# Mutating a nanobody against lumazine synthase

The nanobody covered a largely helical surface of 6,7-dimethyl-8-ribityllumazine synthase from Bacteroidota, bordered by strands and a loop. All structures and binding outcomes here were computed predictions, with no experimental measurements behind them.

Target sequence: MIAIVKSNFNQEVTDALLKGCIDCLNETSTPFELFEVPGAVETVGFSNKLVAAKKYAGLIVIGAVIKGDTDHYEYVCDYVVQGHATLAATSPIPIIFGILTTQNEELALERALPTKMNKGKEFAITALEMIELYAKAT

Starting nanobody: QVQLVESGGGLVQAGGSLRLSCAASGSISKVKFDGWYRQAPGKQRELVAAIFSGGRKEYADSVKGRFTLSRDNAKNTVYLQMNSLKPEDTAVYYCNVFYSGTYWGQGTQVTVSS

Backbone model:
């Protein structure tokens, strides 16, 4: 069972990532549960709660932080990088960092769309690989 | 729970047209994406066209300019208009809907003869 933690901020981008991710998990018959949070920042604390629940073999975190009209872009990027790095270092299950950070929406869509780079599929493949690797290390 | 019923498949000569329909039943309040996939014998299922919650439509390169995705909200139905069909388009076509889970139709056969 994989938990997907998806930010709803920049929803067109994060939904595109989700589609690529889900298509891959379905092709491998991998069960998953979807959790939606308001923004990329909220993915950190919620992922910590899911790790503590001890129900999942791995987490996939999906988000998009796009440089916009305000100067908080760098703060949000720093928060999610530091938060998820700290959580991953202590987590007994793999946590896949699927948060895009881009200068504009066009770059984010190019990476997210299943007809383009389809990064969501790559996140799902990495999750499956890391679940196997973690199982070997225990 | 959601049930999807595809229709509109069949046998057509190359250069012809078909219109596929996917009617949804059950409670669908917010759909994140609707899409059409196809699977030819011995091949993996591939994305043909998708519409996202914001209205953005995406098409596989192999069908761009020939296929058009549309939605009729009053009928809760998604359509795939397939023009200028080629033998390479021969496949079972599946509609797909995601909300809180993934829903697939049973598939409709499209066969394009040369």
């Amino acid at each position: 069972m994989i938990a997907i933690v998806k930010s709803n901020f920049n929803q067109e981008v994060t939904d595109a990532l989700l589609k690529g991710c889900i298509d891959c998990l379905n092709e491998t018959s991998t069960p998953f549960e979807l959790f939606e949070v308001p923004g990329a920042v909220e993915t950190v604390g919620f992922s910590n709660k899911l790790v503590a629940a001890k129900k999942y073999a791995g987490l996939i975190v999906i988000g998009a932080v796009i440089k916009g009209d305000t100067d908080h872009y760098e703060y949000v990027c720093d928060y999610v990088v530091q938060g998820h790095a700290t959580l991953a270092a202590t987590s007994p299950i793999p946590i896949i960092f699927g948060i895009l950070t881009t200068q504009n929406e066009e770059l984010a869509l190019e990476r997210a769309l299943p007809t383009k780079m389809n990064k969501g599929k790559e996140f799902a493949i990495t999750a499956l690989e890391m679940i196997e690797l973690y199982a070997k290390a225990t | 729970q959601v049930q999807l019923v595809e229709s509109g498949g069949g046998l057509v000569q190359a250069g012809g047209s078909l219109r596929l329909s996917c009617a949804a039943s059950g409670s669908i309040s917010k759909v994140k994406f609707d899409g059409w996939y196809r699977q030819a014998p011995g091949k993996q299922r591939e994305l043909v066209a998708a519409i996202f919650s914001g209205g953005r439509k995406e098409y596989a390169d192999s069908v761009k300019g020939r296929f058009t995705l549309s939605r009729d909200n009053a009928k809760n139905t998604v359509y795939l208009q397939m023009n200028s069909l080629k033998p390479e388009d021969t496949a079972v076509y599946y509609c797909n809907v995601f909300y809180s889970g993934t829903y697939w139709g049973q598939g409709t056969q499209v066969t394009v003869s040369s």

On the target, the site comprised a helical stretch from Q11 to E27, strand residues K6, L34 and E36, and a patch around L109 and the L113–K116 loop. Numbering was sequential along each chain, not by an antibody scheme. All mutations were in the binder, and each round was compared with the best design so far.

## Round 1: K32D/F33I

In CDR1, K32 formed a salt bridge with target E36 near the like-charged target K6, and F33 packed against target K19. Predicted affinity following K32D/F33I turned out lower, and the pair was dropped. No reliable pose emerged. Placing an acid near E36 or removing the aromatic ring could each have been responsible.

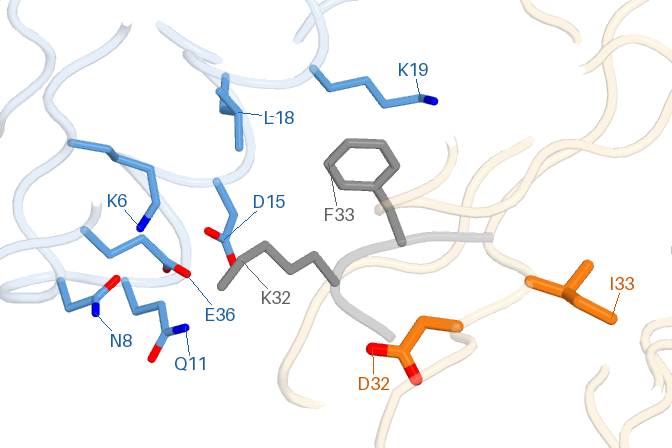
K32D/F33I overlaid on the earlier pose near target K6, K19 and E36, with old side chains gray, new ones orange and target residues blue. In every panel, a dashed line is a polar contact in that particular model; only those that persist from model to model count as bonds in the text.

## Round 2: F52Y

F52 in CDR2 lay against target D15, A16, K19, L113 and P114. Modelled binding after F52Y improved, and the mutation was kept. Tyrosine retained all these contacts except P114. Binder L47 and A50 gained contact with target K19, while binder N96 lost its hydrogen bond to it. A ring with a polar tip may have suited this partly charged surface.

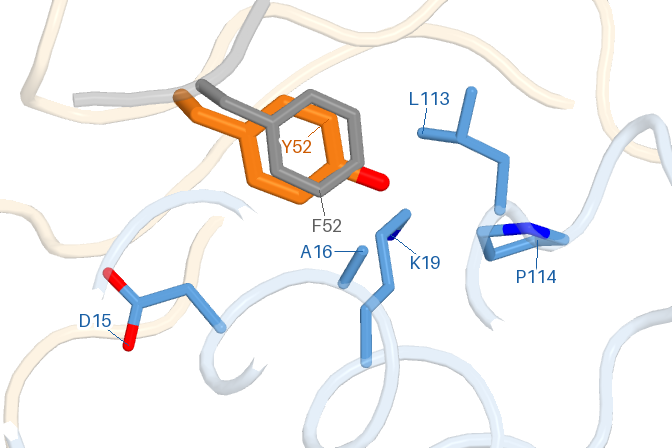
F52Y beside target D15, A16, K19, L113 and P114.

## Round 3: Y52G/F98A

Y52 bridged the target's helix and L113, while F98 in CDR3 touched target I22, F32 and L34. Predicted binding under Y52G/F98A was severely impaired, and the variant was discarded. It could not be placed with confidence. Removing both rings probably cost much buried surface, though their shares could not be separated.

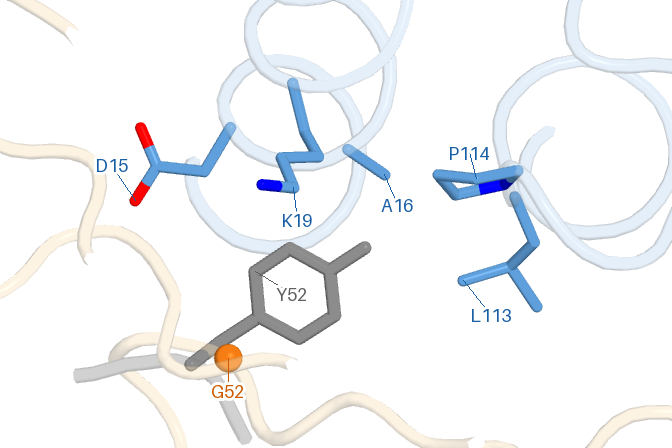
Y52G among target D15, A16, K19, L113 and P114.

## Round 4: E58T

E58 in CDR2 packed on target L113 and T115 and hydrogen-bonded to T115, including its backbone. With E58T, the binder ended up binding worse in the model, so glutamate stayed. Threonine kept only L113 and was probably too short to reach T115. New packing of binder Y37 on target K19 and binder L47 on target P114 apparently did not compensate.

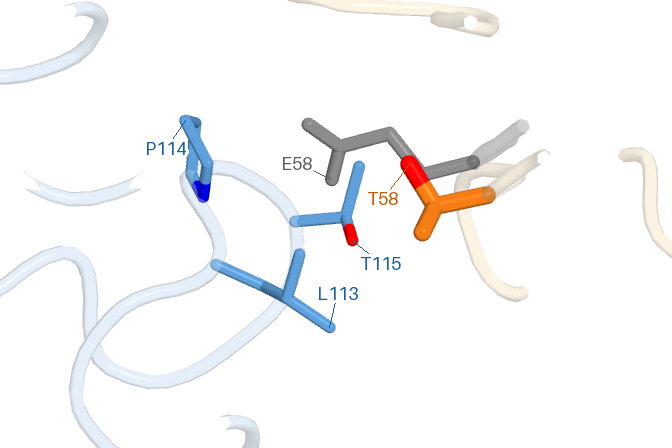
E58T beside target L113, P114 and T115.

## Round 5: F33L

F33 now rested on target L18 and K19. F33L was evaluated for its effect on binding, and the prediction was strongly unfavorable, so it was rejected. The complex had no dependable pose. Leucine is also hydrophobic, which suggested that the ring's size or flat shape mattered.

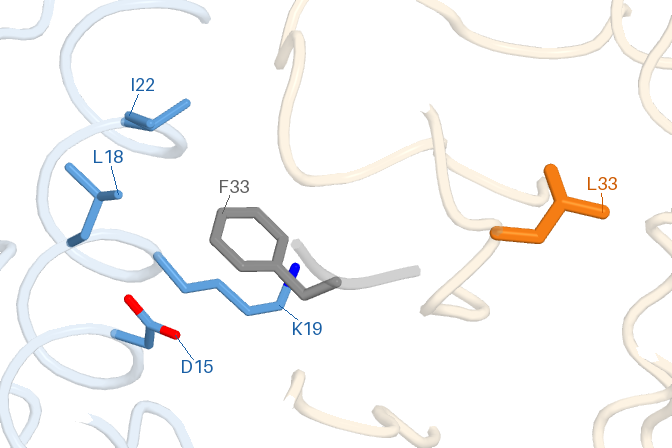
F33L overlaid on the earlier pose near target D15, L18, K19 and I22.

## Round 6: Y52R/R56L

Y52 contacted target D15, A16, K19 and L113. R56, also in CDR2, packed on target E12 and L109 and formed a salt bridge with E12. Y52R/R56L greatly worsened expected binding and was not retained. The binder's position was unresolved. Arginine near target K19 may have been repelled, but the simultaneous change at 56 left the cause open.

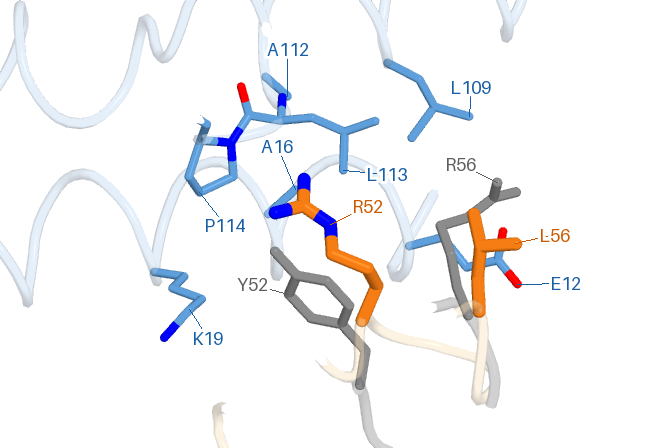
Y52R/R56L overlaid on the earlier pose near target E12, K19, L109 and L113.

## Round 7: S53K/R56Y

S53 in CDR2 only grazed target D15, and R56 still paired with target E12 and touched L109. Computed affinity following S53K/R56Y turned out higher, and both were carried forward. K53 made no stable contact, whereas Y56 packed on target L109 and L113. Covering these leucines plausibly outweighed the lost salt bridge, although neither mutation was tested alone.

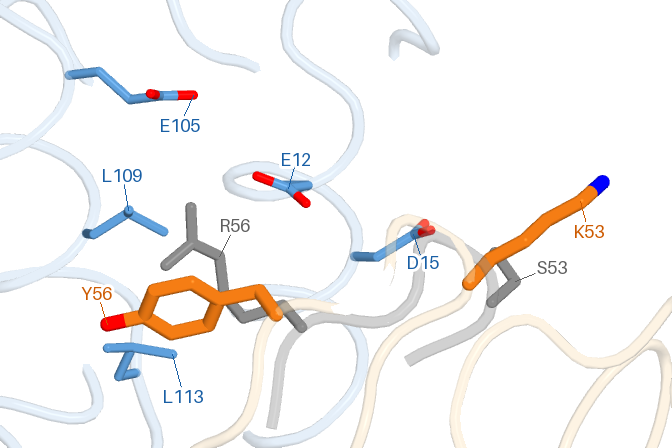
S53K/R56Y near target E12, D15, L109 and L113.

## Round 8: F33K

F33 still lay on target L18 and K19. Predicted binding after F33K fell sharply, and the mutation was rejected. No trustworthy pose was obtained. Lysine lacked the ring and would have brought a positive charge close to target K19, either of which could explain the loss.

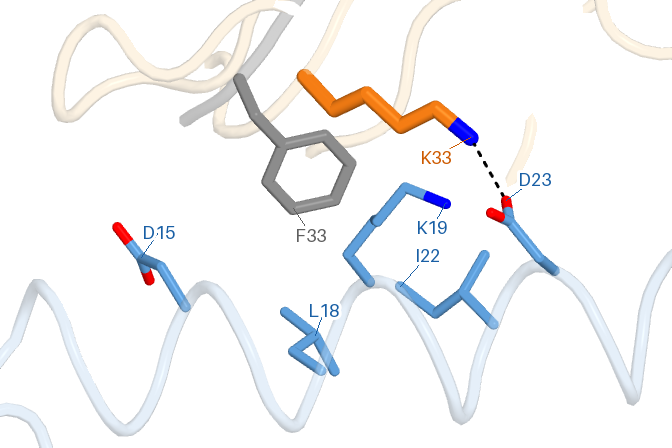
F33K near target D15, L18, K19, I22 and D23.

## Round 9: F33W

This round again replaced the phenylalanine on target L18 and K19. Modelled binding under F33W was improved, and tryptophan was adopted. It kept both contacts, and binder K32 gained packing on target L18. The broader ring probably covered the leucine and the lysine's hydrocarbon stem more fully, consistent with the losses seen for non-aromatic replacements.

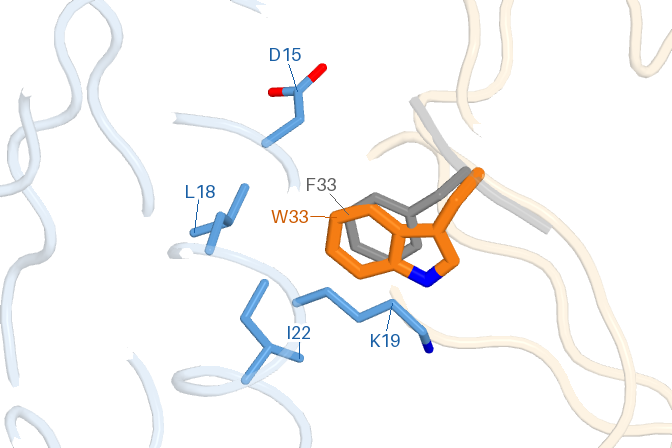
F33W beside target D15, L18, K19 and I22.

## Round 10: G54T

G54 in CDR2 had no consistent target contact. With G54T, the binder ended up binding about as well as before in the prediction, and the best design so far stood. Threonine packed on target E12 and hydrogen-bonded to it. That bond may merely have replaced one to water.

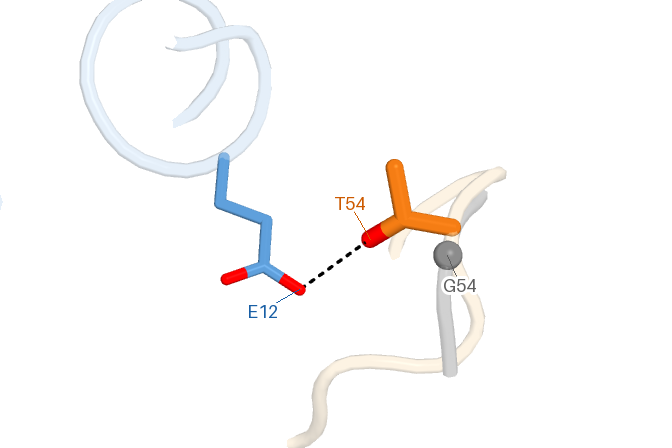
G54T beside target E12.

## Round 11: A50V/Y52H/N96D/T102Q

A50 in CDR2 and N96 in CDR3 brushed target K19, Y52 touched target D15, A16, K19 and L113, and T102 in CDR3 hydrogen-bonded to target N26. The computed verdict on A50V/Y52H/N96D/T102Q was strongly unfavorable, and the set was dropped.

V50 packed on K19, D96 remained marginal and Q102 kept the N26 bond, but H52 retained only A16 and L113. Binder L47 also lost target T115, and binder Y56 lost target L109. The smaller ring at 52 was a plausible but unisolated cause.

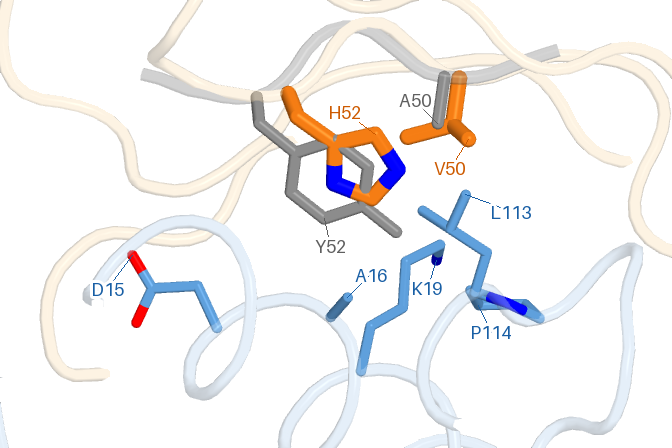
A50V/Y52H near target D15, A16, K19, L113 and P114.

## Round 12: V31A/D34A/G54T/F98Y

Binder V31 and D34 in CDR1, like G54, made no lasting contact, while F98 packed on target I22 and L34. V31A/D34A/G54T/F98Y improved predicted binding, and all four were kept. The alanines made no steady contact, T54 again bonded to target E12, and Y98 touched only I22. G54T alone had been neutral, so the gain probably involved the other mutations, but the contacts did not explain it.

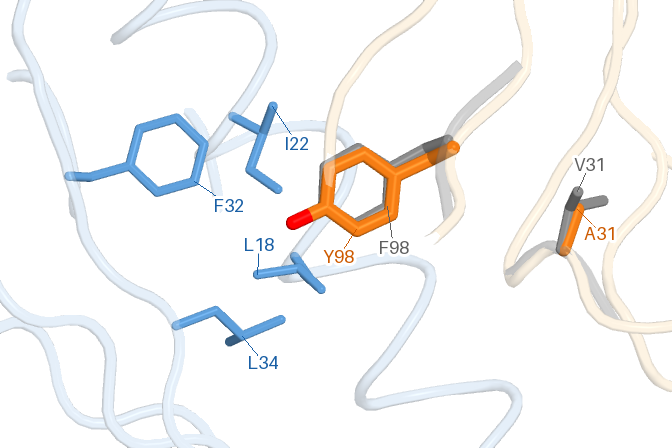
V31A/F98Y with target L18, I22, F32 and L34.

## Round 13: S29A/T54K/Y99I/T102D

S29 in CDR1 and Y99 in CDR3 had no stable contacts, while T54 and T102 hydrogen-bonded to target E12 and N26, respectively. Expected affinity following S29A/T54K/Y99I/T102D turned out higher, and the set was carried forward.

A29 and I99 remained without steady partners, and D102 kept the N26 bond. K54 packed on E12 and made a backbone hydrogen bond with it. Binder W33, Y37 and Y52 gained packing on target D15, K19 and E12, respectively, while binder Y56 lost packing on E12. Closer seating on the helix may have helped, but no single mutation could be credited.

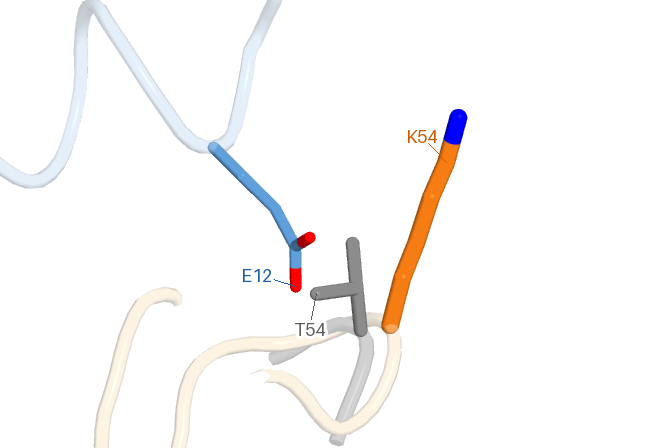
T54K beside target E12.

## Round 14: K32L/K54T

Binder K32 now formed salt bridges with target D15 and E36 and packed on D15 and L18, while K54 engaged target E12. Computed binding after K32L/K54T was reduced, so both lysines stayed. L32 touched only D15, and T54 packed on E12 without a hydrogen bond. Binder W33 lost target D15, and binder Y52 lost target E12 and L113. Removing two positive charges from this acidic area was a likely cause.

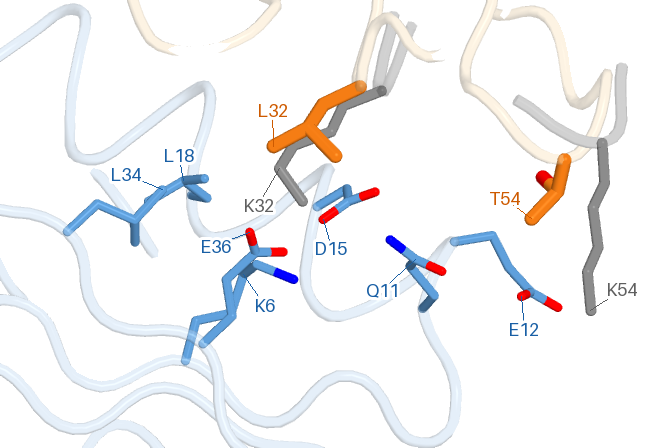
K32L/K54T near target K6, E12, D15, L18 and E36.

## Round 15: K30G/K53L/K54T/K57I

K30 in CDR1 and K57 in CDR2 lacked steady contacts, K53 grazed target Q11 and E12, and K54 bonded to E12. Predicted binding under K30G/K53L/K54T/K57I was impaired, and the variant was discarded.

G30 and I57 made no steady contact, L53 skimmed Q11, and T54 packed on and hydrogen-bonded to E12. However, binder G55 and Y56 lost their backbone hydrogen bonds with E12, and binder Y52 lost its packing there. Reduced positive charge or a shifted CDR2 may have been responsible.

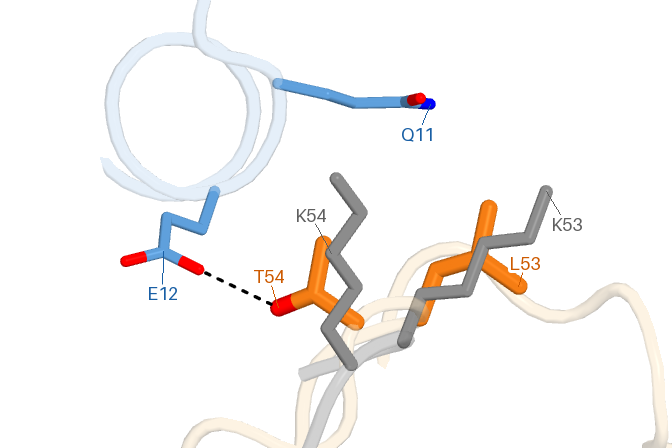
K53L/K54T near target Q11 and E12.

## The final design and the target's preferences

The best design overall came from round 13. It had a confidently modelled interface and was predicted to bind far better than the starting nanobody.

Final nanobody: QVQLVESGGGLVQAGGSLRLSCAASGSIAKAKWAGWYRQAPGKQRELVAAIYKKGYKEYADSVKGRFTLSRDNAKNTVYLQMNSLKPEDTAVYYCNVYISGDYWGQGTQVTVSS

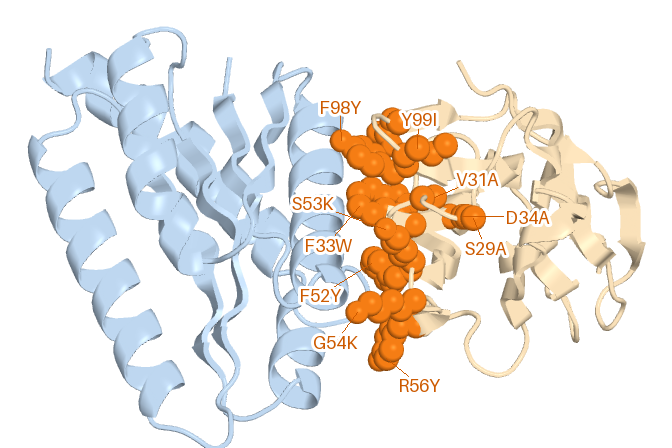
The final complex, with the target pale blue, the binder pale orange and side chains that differ from the start as orange spheres.

The predictions favored large aromatics at binder positions 33 and 52: tryptophan over target D15, L18 and K19, and tyrosine between that helix and L113. With less direct evidence, they favored tyrosine at 56 against target L109 and L113, and a ring at 98 against target I22 and L34.

Around this core, the models favored glutamate at binder 58 to reach target T115 and, tentatively, lysines at 32 near target D15 and E36 and at 54 near target E12. Binder Y37, never mutated, hydrogen-bonded to target K19 and D23, and each polar residue tried at 102 bonded to target N26.

The predictions argued against non-aromatic residues at 33 and a shorter side chain at 58. From combined mutations only, they also argued against small or basic residues at 52 and against removing lysines near the target's acidic residues.